User: The target is an ester cyclase from a Chloroflexota bacterium.

Target sequence: MSDLTSRNKALMRRVYEELWNQARASQAVEIFDRPQGVERFVSQFLSSFPDLQHTIEEMIAEDDRVAVRFSARGTHTGQWLHFAPTGLSIQYTGVTLARFARDKIIAHETWWDKAGLMEQIMGGKQ

Starting minibinder sequence: DDDSSSSLLSSLPPSMLKKIAEKFPDVANSNLEFYRPPFSSDDDDDDDDDKPAFSFKALLKPLLR

Backbone model:
Amino acid sequence: MSDLTSRNKALMRRVYEELWNQARASQAVEIFDRPQGVERFVSQFLSSFPDLQHTIEEMIAEDDRVAVRFSARGTHTGQWLHFAPTGLSIQYTGVTLARFARDKIIAHETWWDKAGLMEQIMGGKQ
Amino acid sequence: DDDSSSSLLSSLPPSMLKKIAEKFPDVANSNLEFYRPPFSSDDDDDDDDDKPAFSFKALLKPLLR
Repeated sequence: MSDLTSRNKALMRRVYEELWNQARASQAVEIFDRPQGVERFVSQFLSSFPDLQHTIEEMIAEDDRVAVRFSARGTHTGQWLHFAPTGLSIQYTGVTLARFARDKIIAHETWWDKAGLMEQIMGGKQ
Repeated sequence: DDDSSSSLLSSLPPSMLKKIAEKFPDVANSNLEFYRPPFSSDDDDDDDDDKPAFSFKALLKPLLR
């Protein structure tokens, strides 16, 4: 009865453990029904923060939906937006929502503390 | 019938929204920025404004005590 939610949670864990934490953006093809945008974003973001590590702080699943509260930590060693690498340690938090069908993520959205990350890079550590 | 601003957050079952408000309280009180990756492999050439009508905080506020 909750086998579906267990499988969906396992797929969601793979996003963080494989794509992000092991820098395997090409694995998006196994998890997302439309992987190209995800693969591109993960690859580009990791070029800015190559050691980025995500932690799943909470995960809830209901019906065909999963919600994750995550945190991430890394080092700003590549170009990000208009910011040249600073070498600063950074961290941020967020929530990702995903909808599943056919053992794939078919829709997903993230809300994250981008302004906080920018503030850290621009001068939070002087 | 207002799909013009629908998002996954606004379409969650009410029970799930309540769990998010209860279990994610620090995030629910933050001004988070929306991000959704493009659906296609085409570049997103200045399309526009797929962002939802409501922020994360605003959608959860009625569920917080």

Model: Every structure and binding effect discussed here is a computational prediction, not a measurement.

User: Classify the binder's S40H variant: is it predicted to be affinity-enhancing, affinity-reducing or neutral?

Model: Neutral, by prediction, so the starting sequence remains the working design. Neither serine nor histidine makes lasting contact with the target from this loop position, which probably explains the indifference.

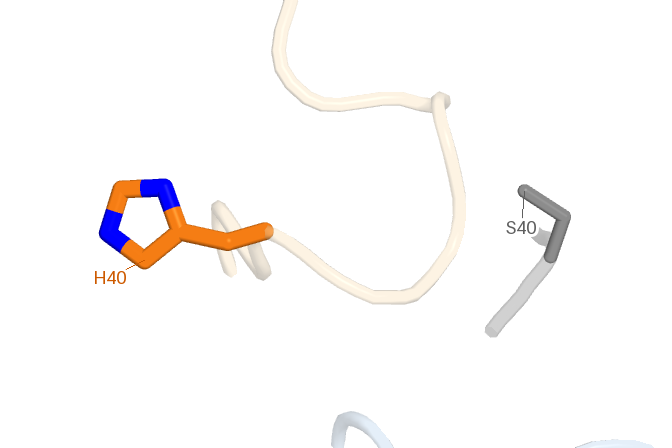
S40H, with the old side chain gray and the new one orange; target residues, blue in close-ups, are too distant to appear. These views use one predicted model apiece and draw its polar contacts as dashes; the text counts only contacts that most of the models share.

User: How would S7R with F39L change engagement with the target?

Model: Predicted engagement is essentially unchanged, and neither edit is kept. In the binder, loop residue Arg7 gains a backbone hydrogen bond to target Glu109, while strand residue Leu39 only grazes target Arg34, where phenylalanine rested. Small gains and losses may cancel.

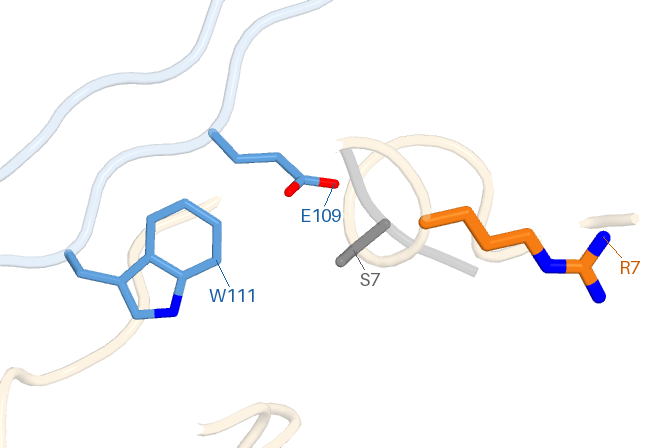
S7R beside target Glu109 and Trp111.

User: True or false: S7N, S11Y, F34W and P52L together change predicted binding very little.

Model: False; predicted binding deteriorates, and the edits are dropped. Binder Phe34 originally lies against target Glu109 and Trp111, while the other edited loop residues merely brush the surface. Larger side chains might crowd the interface, but the variant cannot be placed reliably, leaving the cause open.

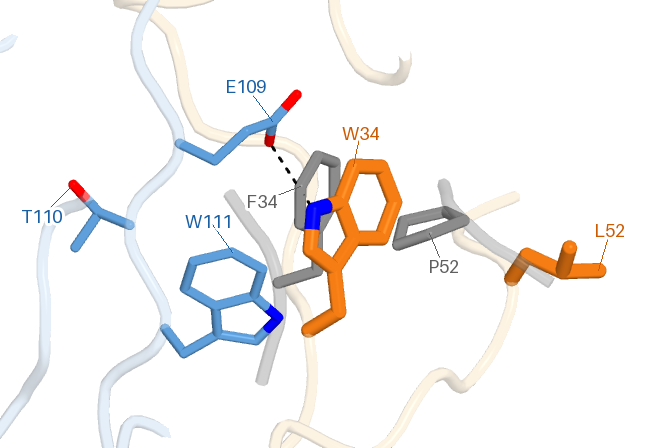
F34W and P52L with target Glu109, Thr110 and Trp111.

User: How would you classify F24S with L32Q?

Model: Affinity-reducing in the prediction, so both are discarded. Binder Phe24 covers a largely nonpolar patch including target Ile60, Ala67 and Val95, and binder Leu32 meets target Trp111, Trp112 and Asp113. Serine probably cannot replace the ring's coverage, though no dependable pose emerges and the edits are not separated.

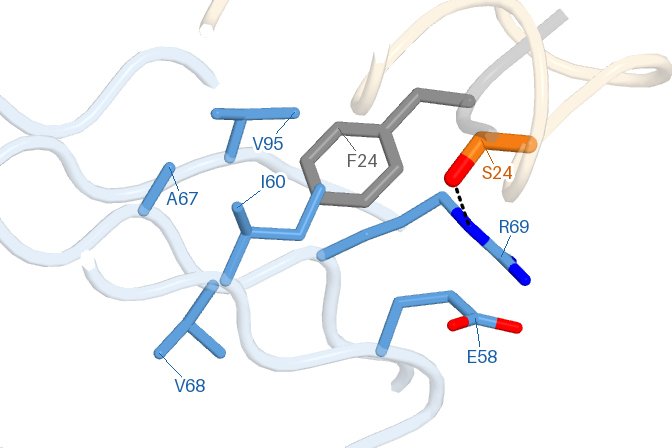
F24S among target Glu58, Ile60, Ala67, Val68, Arg69 and Val95.

User: What would I20L with L32Y do to engagement?

Model: Modelled engagement stays about level, and the working design stands. Binder position 20, in the first helix, trades target Ala67 for Ile60. Binder Tyr32 keeps leucine's partners, reaches target Gly94 and hydrogen-bonds to target Thr93, yet these additions bring no evident benefit.

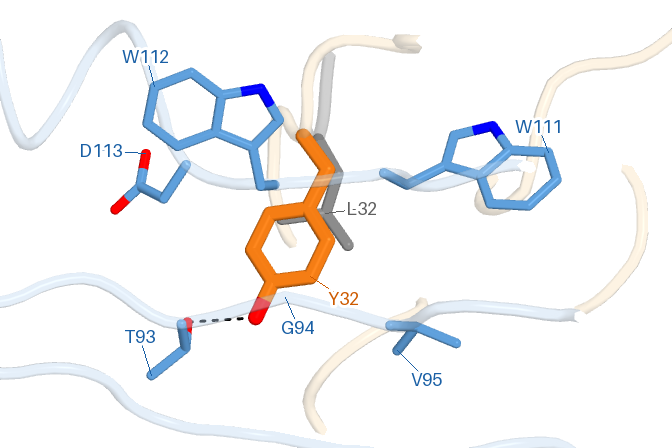
L32Y near target Thr93, Gly94, Trp111, Trp112 and Asp113.

User: True or false: F54K makes little difference to predicted binding.

Model: False; predicted binding improves, and F54K joins the working design. The loop phenylalanine has no stable target contact, and lysine only skims target Trp111. Elsewhere, binder Leu59 gains contact with that tryptophan, but binder Lys19 loses its salt bridge to target Glu62. The contacts do not clearly explain the improvement.

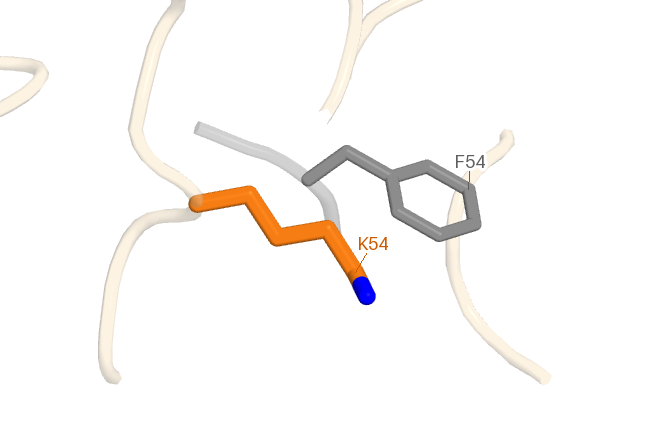
F54K, with no target residue near enough to draw.

User: Which class fits I20E with L32A?

Model: Strongly affinity-reducing, as computed, and neither is retained. In the working design, Ile20 touches target Ala67, and Leu32 lies against target Gly94 and Trp111 through Asp113. The variant has no trustworthy pose. A charge facing nonpolar surface is plausibly costly, and the shorter alanine may contribute.

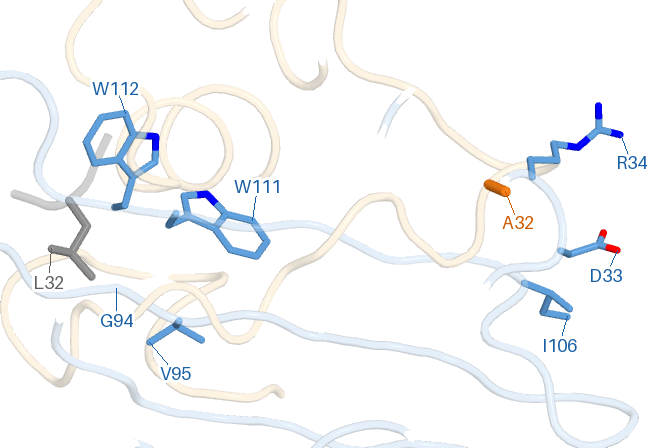
L32A overlaid on the earlier pose, with target residues including Gly94, Val95, Trp111 and Trp112.

User: How would K23Y, E33M, F56N and L59A alter engagement?

Model: They sharply weaken predicted engagement and are set aside. Beforehand, binder Lys23 meets target Ile60, binder Glu33 pairs with the backbone of target Trp112, and Phe56 and Leu59 in the binder's third helix cover target Trp111. Thinning that hydrophobic cover could hurt, but the variant's placement is uncertain and no single edit can be blamed.

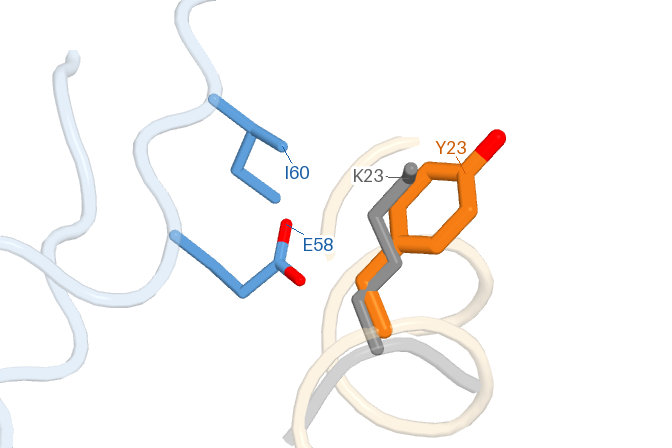
K23Y beside target Glu58 and Ile60.

User: True or false: L32K, Y35Q, P37V and P38S leave predicted binding much the same.

Model: False; predicted binding improves, and all four carry forward. Binder Lys32 exchanges leucine's broader packing for a salt bridge to target Asp113. The backbone hydrogen bond to target Trp112 passes from binder Glu33 to Gln35, and the one to target Thr110 passes from binder position 35 to Val37. Binder Ser38 now touches target Glu109.

The strand thus appears to slide by two residues. Valine offers the backbone NH that proline lacks, which may favor this pairing, although no edit is tested alone.

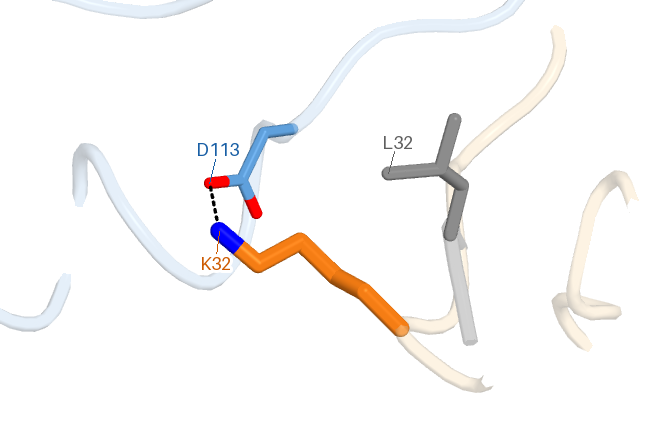
L32K beside target Asp113.

User: Classify I20V with D26E.

Model: Predicted to be affinity-reducing, so the working design is unchanged. The binder's shorter Val20 scarcely reaches target Ala67, against which isoleucine sits. In the binder's second helix, Glu26 preserves the salt bridge to target Arg69 but shifts its packing to target Val95. Binder Lys32 also loses target Asp113. Even conservative swaps seem able to loosen the fit.

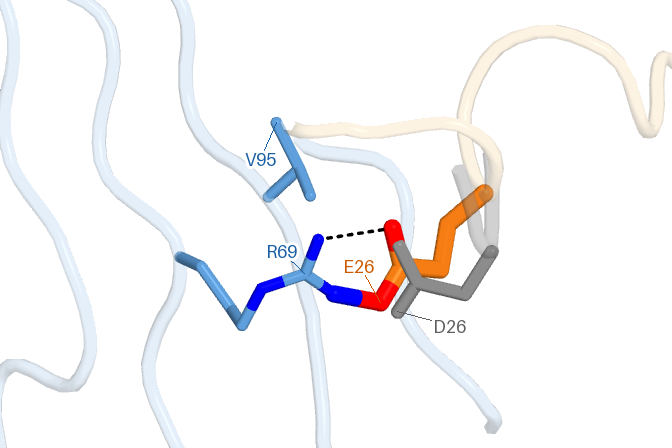
D26E with target Arg69 and Val95.

User: How would engagement respond to S15L, M16F, F24M and R36S?

Model: Modelled engagement weakens greatly, and none is adopted. Binder Leu15 cannot form serine's hydrogen bond to target Glu62, and binder Ser36 lacks arginine's salt bridge to target Glu109. Binder Met24 gives up target Val95, while binder Phe16 adds target Ala61. The combined polar and packing losses probably outweigh that addition.

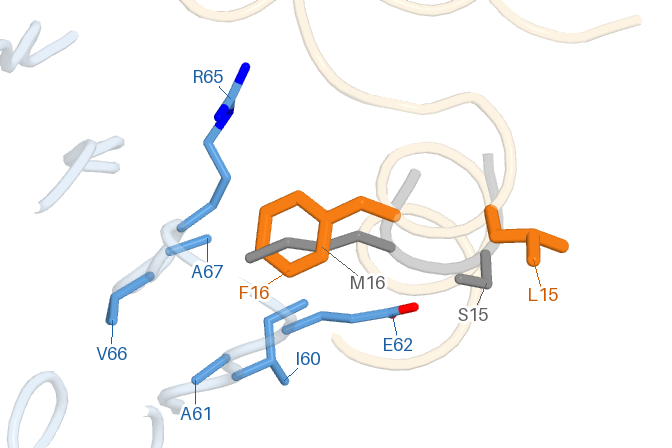
M16F and S15L with target Ile60, Ala61, Glu62, Arg65, Val66 and Ala67.

User: True or false: L12F with L59M hardly affects predicted binding.

Model: False; predicted binding improves, and both enter the working design. Binder Phe12 keeps the loop's contact with target Arg65 and extends to target Leu97. Binder Met59 rests on target Trp111, as leucine does. The ring's wider hydrophobic reach is a plausible explanation, but either edit could be responsible.

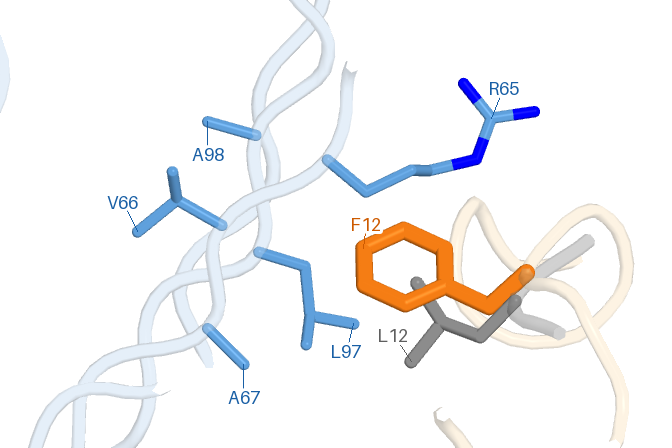
L12F among target Arg65, Val66, Ala67, Leu97 and Ala98.

User: Classify the variant carrying M16L, F34Q, Q35N and M59A.

Model: It is expected to reduce affinity and is not kept. Binder Leu16 loses methionine's contacts with target Ala61, Val66 and Ala67. Binder Gln34 retains target Trp112 but loses Gly94, Trp111 and Asp113. Binder Asn35 and Ala59 preserve their partners, so suspicion falls on the reduced packing at positions 16 and 34.

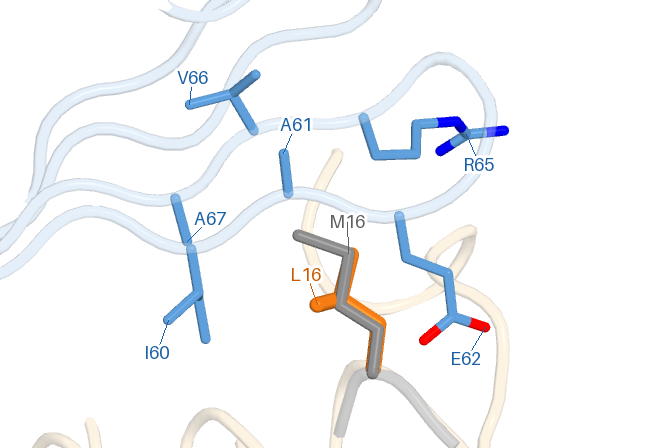
M16L facing target Ile60, Ala61, Glu62, Arg65, Val66 and Ala67.

User: How would D48F with D50E change engagement?

Model: They strengthen predicted engagement, and both are kept. Neither aspartate holds a consistent target contact. Now the binder's loop residue Phe48 lies against target Arg40 and Phe41, and its strand residue Glu50 forms a salt bridge with target Lys114. An aromatic ring suits both arginine and phenylalanine, and glutamate reaches farther than aspartate, so each may help.

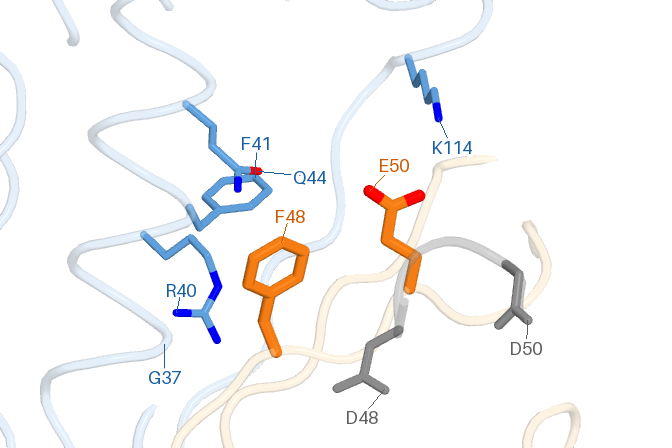
D48F and D50E with target Gly37, Arg40, Phe41, Gln44 and Lys114.

User: True or false: I20E, S41R, D43G and F48E have little effect on predicted binding.

Model: False; predicted binding deteriorates severely, and all are rejected. In the working design, Ile20 meets target Ala67, Ser41 brushes target Arg34, Asp43 makes a backbone hydrogen bond with that arginine, and Phe48 covers target Arg40 and Phe41. No reliable pose shows what replaces these contacts. Both variants containing I20E fare much worse, which suggests, without proving, that a negative charge there is unfavorable.

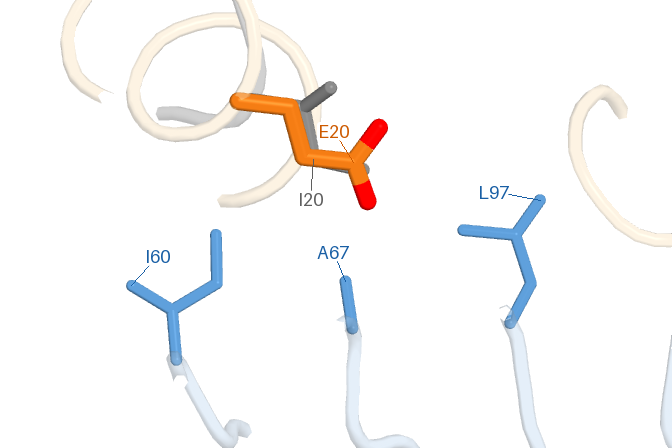
I20E near target Ile60, Ala67 and Leu97.

User: Which class does D45E fall into?

Model: Neutral in predicted affinity, so aspartate stays. The binder's loop residue goes from glancing contact with target Arg34 to a backbone hydrogen bond with it, apparently too small a change to matter.

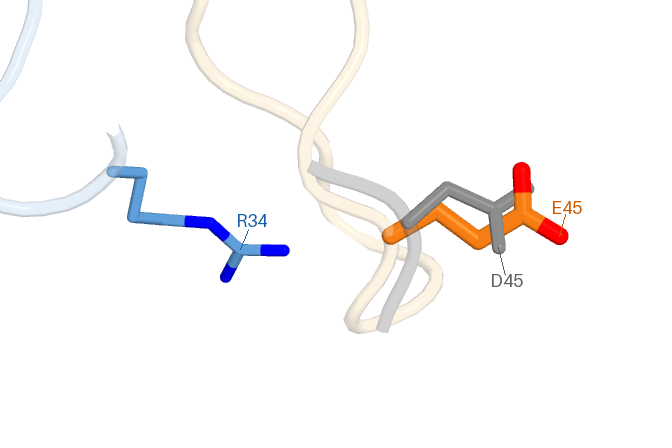
D45E beside target Arg34.

User: Which design is best overall?

Model: The working design carrying L12F, L32K, Y35Q, P37V, P38S, D48F, D50E, F54K and L59M. Its predicted binding is far better than the starting design's, and its interface is modelled with confidence.

Final sequence: DDDSSSSLLSSFPPSMLKKIAEKFPDVANSNKEFQRVSFSSDDDDDDFDEKPAKSFKAMLKPLLR

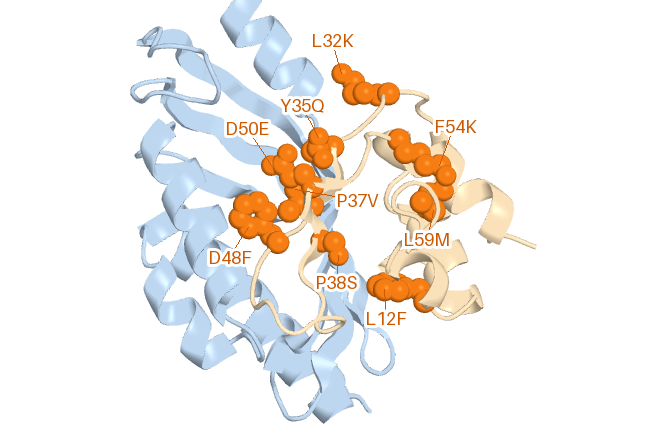
The final complex, with the target pale blue, the binder pale orange and the changed side chains as orange spheres.

User: What does this target want from a binder?

Model: The predictions favor hydrophobic coverage of the target's strands. Binder Met16, Ile20 and Phe24 cover the patch around target Ile60 and Ala67, and binder Leu8, Leu9 and Phe12 gather at target Leu97. Binder Phe34, Phe56 and Met59 surround target Trp111. On the target's helix, Arg40 and Phe41 accommodate an aromatic residue at binder position 48.

They also favor a binder strand whose positions 35, 37 and 39 can pair with the backbones of target Trp112, Thr110 and His108. Complementary polar groups complete the interface: binder Ser15 and Lys19 with target Glu62, binder Asp26 with target Arg69, binder Lys32 with target Asp113, and binder Glu50 with target Lys114.

Although most evidence comes from combined edits, the predictions argue against acidic residues at binder positions 20 and 48, reduced hydrophobic reach at 16, 20, 24, 34 and 56, and proline at 37, where the strand needs a backbone NH.